# Fitting a helical minibinder to an M67 metallopeptidase

The surface we are looking at has a helix along one side, greasy strand residues in the middle, and loops around the edge that offer aromatic rings, charges and exposed backbone. It belongs to an M67 family metallopeptidase from a Planctomycetota bacterium, and a 64-residue minibinder covers it. Nothing here rests on binding measurements; every structure and outcome is a prediction.

Our target: MLEVARSIYEEMVAHAERAYPDECCGVMVGRLLGETNRVERIFEAANVAEVRRRDRFEMDPGGILVADGWARANGMDVVGFYHSHPDHPPVPSATDNERARPGFHDGYSFLILSIQKGKHAGGRSWTLSGDRLADEPLQIVAGR

Our starting binder: MENMTLEQLEILYENILFIFKKKERSYKKNKKKMSREEKQKVSRDLMLKSAFLKVLMIEIKKKQ

This is the structural model for those sequences.
């Protein structure tokens, strides 16, 4: 399950709306609490894809190192990643499944934000189950 | 890294790549027997090494 404060969820939505019509991406940092990944902070990452940014992204690997360094300094962990789907539903593409399939993405949450005509249209969280991303509960919590 | 020679970066890259590949194979073989927490710890280490290898390759290409 992915748990995120509304203010943090809105940060990711704002990033996705600014990047529209391109896909955006970023890193979620927080705490592993049993079966729950709780987001405490996000780090926007550059989408460094050279072509077709409307339907693909490539996360700047330096962004992952920055997020992990902050997480370690604060007693936390990377708990997952987010990216946006401009004008498409918040459901994994074949490419999204391929990116998650390398054998070291177990236990991460993959949040996908749908941005329709430049506006947030929904979000869903996914986790690796075997070779595919499976739906997981997303809980957006009020004020902390 | 901006102070490392091309040869130093290549040696570091190959050393980290060797460790990464060995750990990745071991994880793939053993992960069915691991708890969720254990899998997440190994996955985070492998993810970090993967990101570091990509940064090293970017730096190597700059010096070529």
């Amino acid at each position: 399950m992915l748990e995120v404060a509304r203010s943090i969820y809105e940060e990711m939505v704002a990033h996705a709306e600014r990047a529209y019509p391109d896909e955006c991406c970023g890193v979620m940092v927080g705490r592993l609490l049993g079966e729950t990944n709780r987001v405490e902070r996000i780090f926007e990452a550059a989408n460094v894809a050279e072509v077709r940014r409307r339907d693909r992204f490539e996360m700047d690997p330096g962004g992952i190192l920055v997020a992990d360094g902050w997480a370690r300094a604060n007693g936390m962990d990377v708990v997952g990643f987010y990216h946006s789907h401009p004008d498409h539903p918040p459901v994994p593409s074949a490419t999204d499944n391929e990116r998650a399939r390398p054998g070291f993405h177990d236990g991460y949450s993959f949040l996908i934000l749908s941005i329709q005509k430049g506006k947030h249209a929904g979000g869903r969280s996914w986790t690796l189950s075997g070779d595919r991303l499976a739906d997981e509960p997303l809980q957006i919590v009020a004020g902390r | 890294m901006e102070n490392m020679t091309l040869e130093q970066l290549e040696i570091l890259y190959e050393n980290i790549l060797f460790i990464f590949k060995k750990k990745e194979r071991s994880y793939k073989k053993n992960k069915k027997k691991m708890s969720r927490e254990e899998k997440q710890k190994v996955s985070r280490d492998l993810m970090l090494k993967s990101a570091f290898l990509k940064v090293l390759m970017i730096e190597i290409k700059k010096k070529q």

Each step mutates the binder and compares the result with the incumbent, the best design so far.

## The central patch and its borders

We begin with M47L, and computed binding stays about level. In the binder's second helix, methionine lies against target I64, V78, F81, F104 and Y108. Leucine keeps I64, F81 and Y108, apparently enough greasy contact. The starting design remains the incumbent.

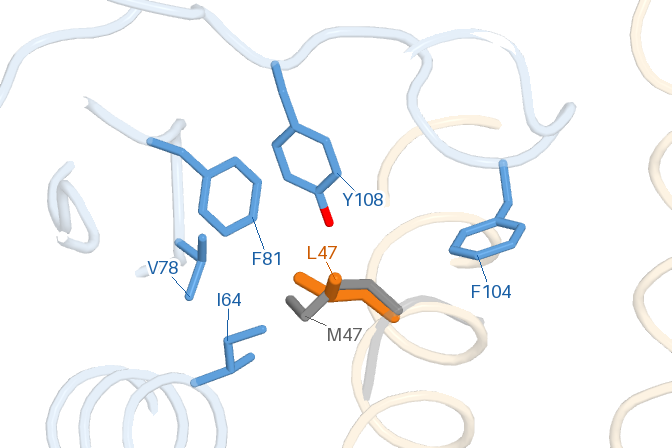
M47L beside target I64, V78, F81, F104 and Y108, with the old side chain gray, the new one orange and the target's residues blue. In every panel, a dashed line is a polar contact in that particular model; some don't hold up in repeat predictions, and the text doesn't count them.

Next come R36K and L46Y, and computed binding goes down. The arginine hydrogen-bonds to target N37 and the G34 backbone and forms a salt bridge with E35, while the leucine touches target F104. The model cannot place this variant reliably, so we have no new contacts to read.

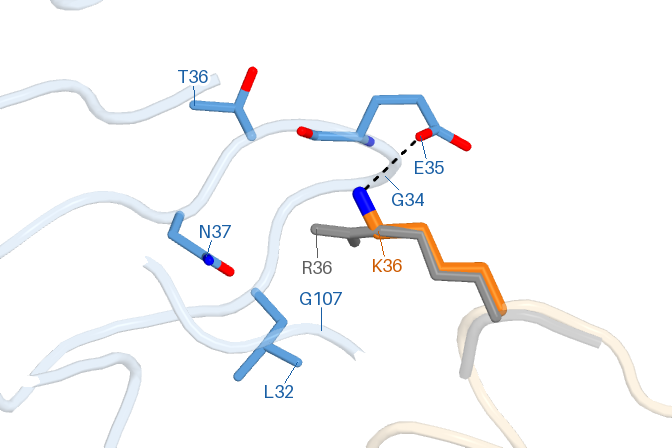
R36K with target L32, G34, E35, T36, N37 and G107.

With F20K, R44W and V55I, the design is less likely to bind, by the model. These remove a ring from target F104, remove the charge paired with target D77, and add bulk beside target P61 and L65. Any might hurt, and the pose is again uncertain.

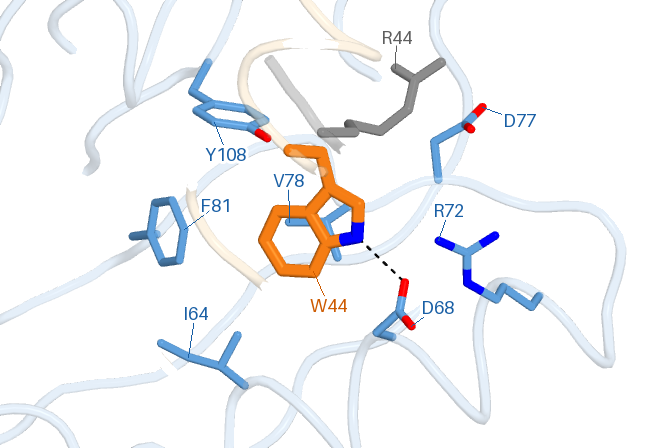
R44W with target I64, D68, R72, D77, V78, F81 and Y108.

## The loop around target F104

E24W, in the first helix, leaves computed binding essentially unchanged. Glutamate only grazes target F104, whereas tryptophan rests against it. The extra contact brings no evident benefit, and we leave it behind.

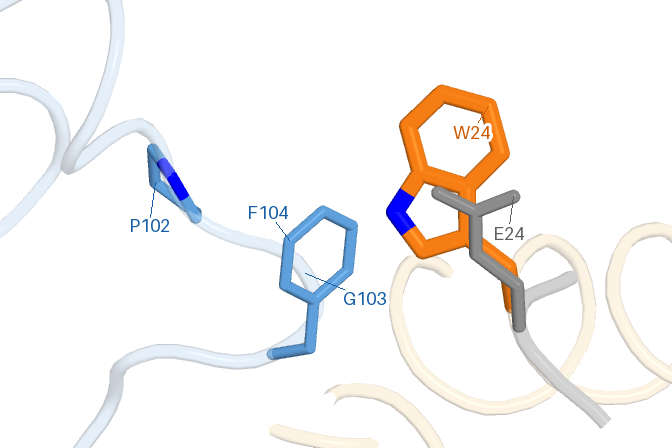
E24W with target P102, G103 and F104.

Try Y27L, one turn along, and computed binding falls. Tyrosine covers target G103 and F104 and hydrogen-bonds to D106; leucine keeps only G103. This is a lone mutation, so we can infer that the ring, the hydroxyl or both matter.

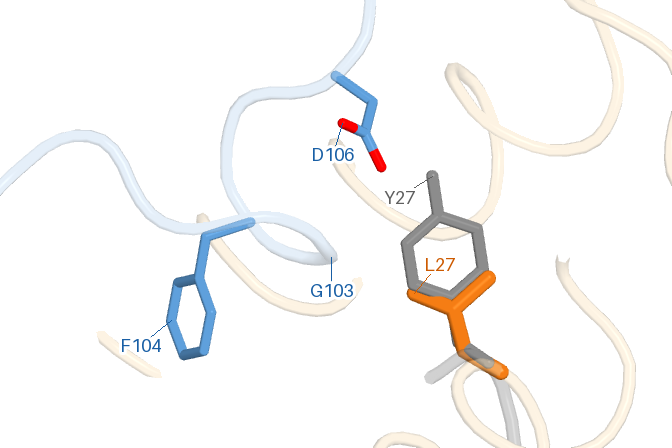
Y27L with target G103, F104 and D106.

F20Y, E24R and A51G together make binding far less likely, by the model. The first two alter side chains near target F104. The third strips a methyl group from against target I64 and L65, and glycine tends to loosen helices. Without a trustworthy pose, that explanation remains a guess.

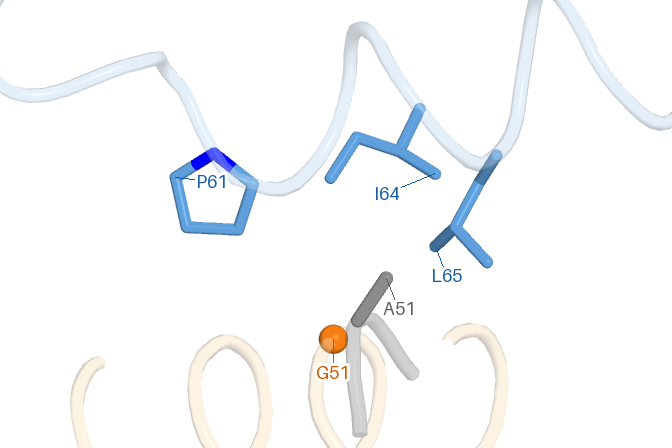
A51G with target P61, I64 and L65.

## The middle of the second helix

Now S43V: computed binding goes up. Serine touches target F104 and hydrogen-bonds to its backbone. Valine gives up that bond but meets both target F104 and Y108, suggesting that a small greasy group suits this aromatic neighborhood. This becomes the incumbent.

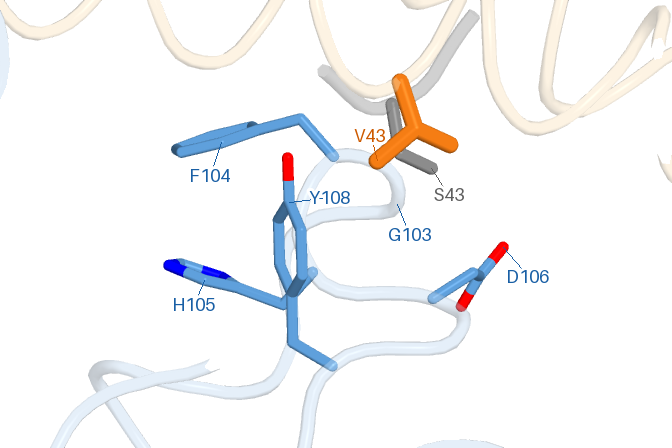
S43V with target G103, F104, H105, D106 and Y108.

Add E37V, M47L and L48A, and the design is more likely to bind, by the model. Binder position 37 has no lasting contact either way. Leucine holds target I64, V78 and F81, and alanine largely withdraws from target D68, an acid poorly matched to the old leucine. Elsewhere, binder E24 gains a salt bridge to target R101, and binder K28 reaches target G103. We cannot apportion credit, though M47L alone was neutral earlier. All three carry forward.

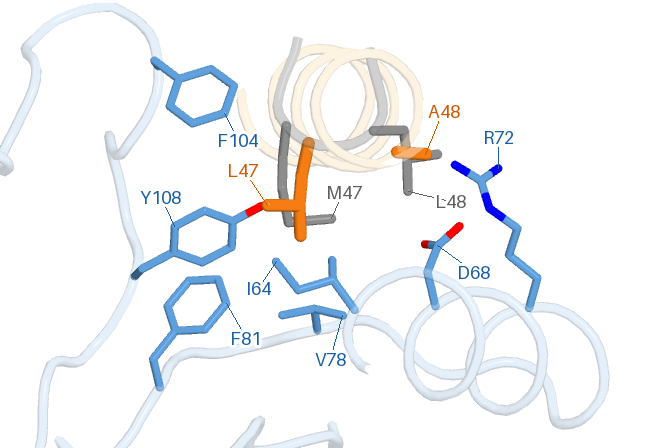
M47L and L48A with target I64, D68, R72, V78, F81, F104 and Y108.

## The polar rim

K28Q, R36E and Q40Y send computed binding sharply down. In the incumbent, the lysine touches target G103, the arginine bonds to target G34 and N37, and the glutamine bonds to the target V78 backbone. Glutamate near target E35 could be repelled, but no dependable pose emerges to check this.

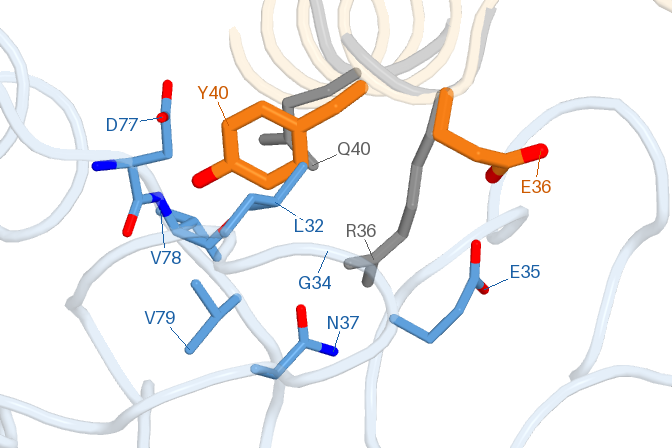
R36E and Q40Y, laid onto the earlier design's pose, with target L32, G34, E35, N37, D77, V78 and V79.

For K31M with S50T, computed binding drops. Methionine touches target G103 but cannot replace lysine's salt bridge to D106. Threonine, like serine, sits against target F104, so the lost charge pair is the likelier culprit.

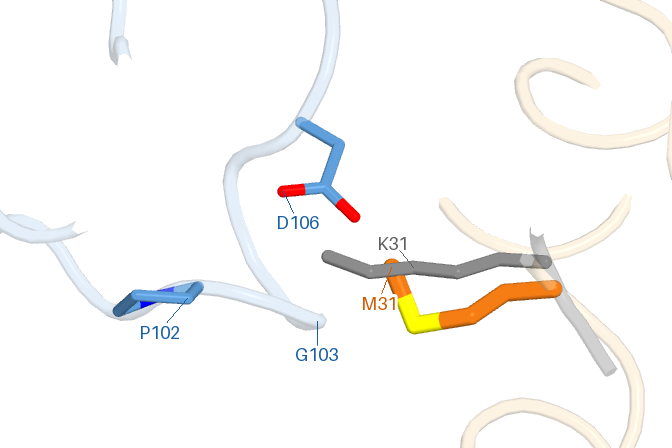
K31M with target P102, G103 and D106.

The pair F20W and R36K is less likely to bind, by the model. Tryptophan still meets target F104. Lysine forms a salt bridge with target E35 but loses arginine's hydrogen bonds to G34 and N37. Perhaps this loop needs arginine's branched set of donors more than charge alone.

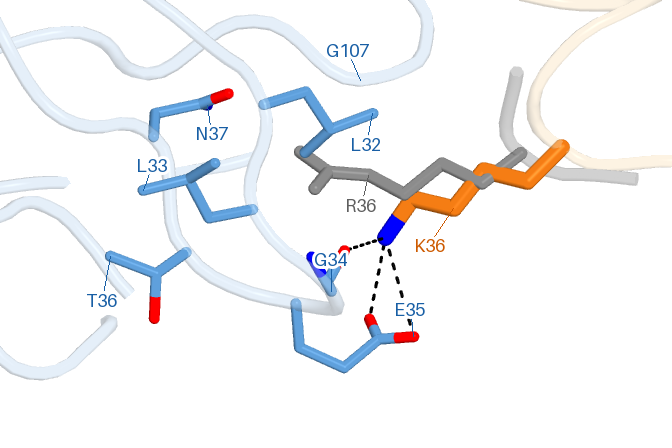
R36K with target L32, L33, G34, E35, T36, N37 and G107.

## Around target F104 and Y108

With K39R and S50D, computed binding rises. Neither lysine nor arginine holds a steady target contact, and aspartate touches target F104 as serine does. Meanwhile, binder R36 gains a bond to the target G107 backbone, and binder Q40 switches from the backbone of target V78 to that of D106. The mutated residues' own contacts don't explain the gain. This is our new incumbent.

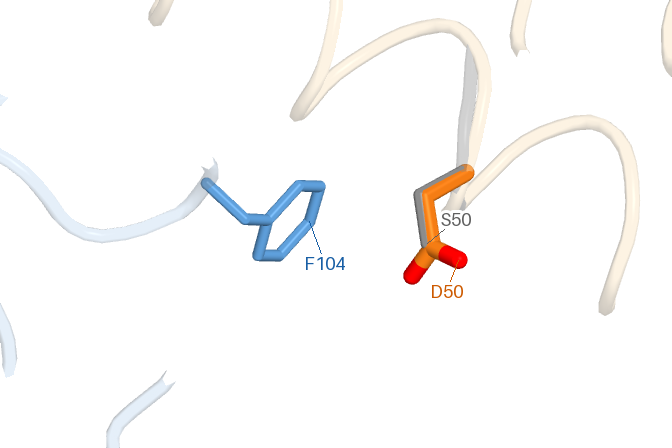
S50D with target F104.

Then V43S, L47M and D50K: computed binding plunges. Serine regains its bond to the target F104 backbone, methionine trades target F104 for D68, and lysine stays against F104 with the opposite charge to aspartate. Binder E24 also loses target R101. Undoing the helpful valine plausibly contributes, though it may not explain everything.

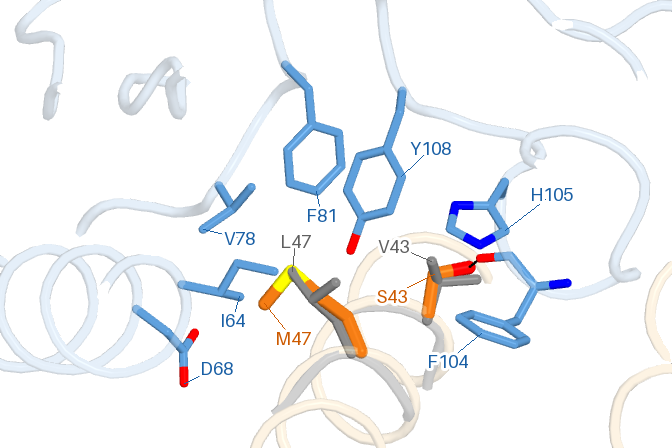
L47M and V43S with target I64, D68, V78, F81, F104, H105 and Y108.

Y27K, R36S and V43A leave a design much less likely to bind, by the model. Lysine and serine make no lasting contacts, so the hydrogen bonds from these positions to target D106, G34, N37 and G107 vanish. Alanine bonds to target Y108 through its own backbone but lacks valine's packing. Several anchors seem to go at once.

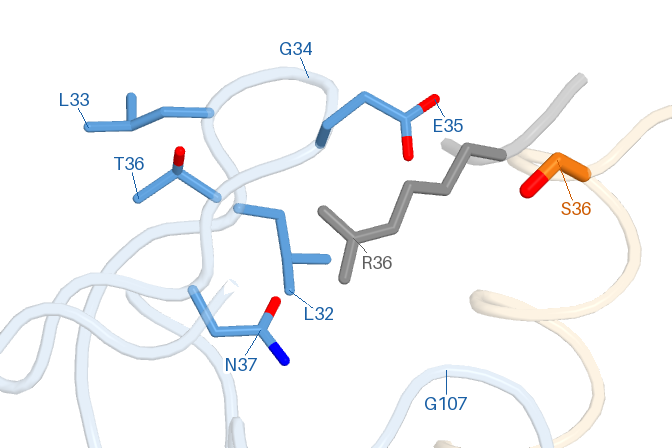
R36S with target L32, L33, G34, E35, T36, N37 and G107.

## Target D106 and the target helix

Under Y27W, L46Q and V55A, computed binding goes down steeply. Tryptophan covers target G103 and D106 without tyrosine's hydrogen bond, glutamine puts a polar group against target F104, and alanine scarcely reaches target P61 and L65. The salt bridge from binder K31 to target D106 also disappears. These losses may add up.

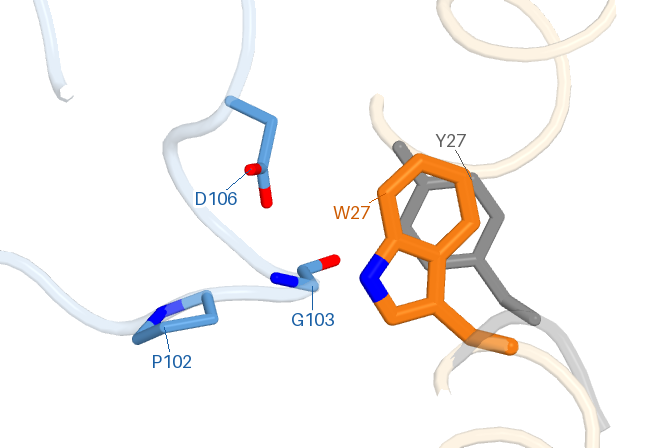
Y27W with target P102, G103 and D106.

F20M and V43F lower computed binding. Methionine keeps contact with target F104, while the new phenylalanine spreads across target G103, F104, D106 and Y108. Yet binder Y27 loses its packing against target D106, and binder K31 its salt bridge. The larger ring may crowd its neighbors.

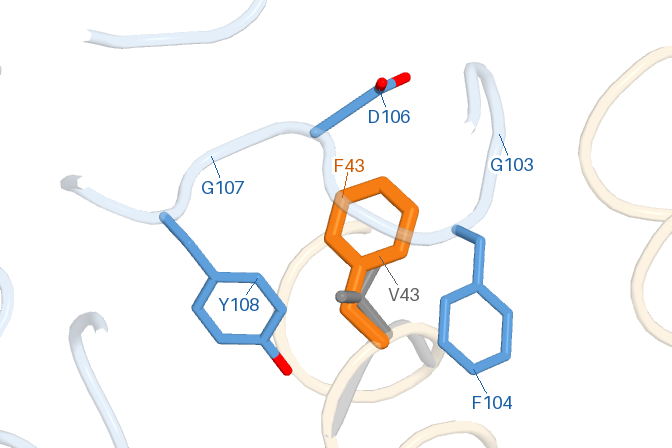
V43F with target G103, F104, D106, G107 and Y108.

Take Y27F with K54Y, and binding is less likely, by the model. The new tyrosine meets target P61, as lysine does. Phenylalanine preserves the packing on target G103 and D106 but lacks the hydroxyl that bonds to D106. That points to the hydroxyl, although K54Y could contribute.

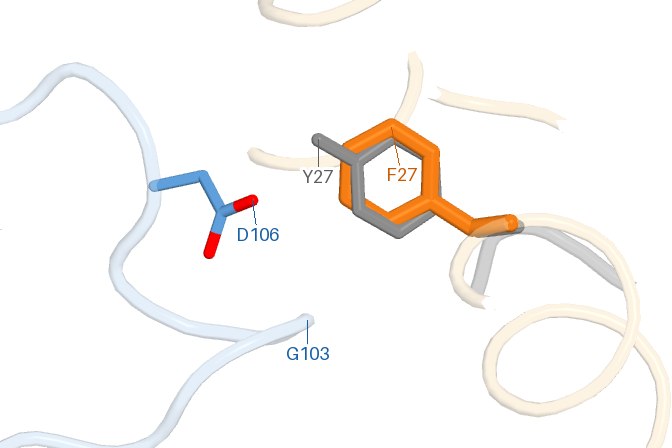
Y27F with target G103 and D106.

## The whole interface

The best design overall carries E37V, K39R, S43V, M47L, L48A and S50D. By the model, it is far more likely to bind than the start, and its interface is confidently predicted.

Its sequence: MENMTLEQLEILYENILFIFKKKERSYKKNKKKMSRVERQKVVRDLLAKDAFLKVLMIEIKKKQ

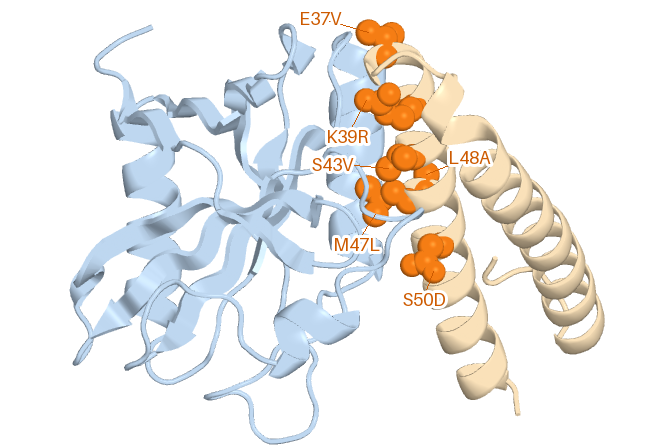
The final complex, with the target pale blue, the binder pale orange and side chains that differ from the start as orange spheres.

So what does this target want? The predictions favor a greasy center: leucine or methionine at binder position 47 against target I64, V78 and F81, and a compact valine at 43 beside target Y108. Binder F20 and L46 cover target F104, while binder A51 and V55 fit against the target helix around L65.

At the rim, they favor precise polar partners. Binder Y27 and K31 hold target D106 with a hydroxyl and a positive charge, binder R36 and Q40 donate hydrogen bonds to the target's loops, and binder E24 and R44 pair with target R101 and D77. Most of these preferences come from combined mutations, so hold them loosely; the cleanest evidence is for binder Y27 and V43.

The predictions argue against giving up the bonds to target D106, replacing binder R36, or shrinking binder positions 51 and 55. And don't count on bigger rings around target F104: here, more contact does not by itself raise computed binding.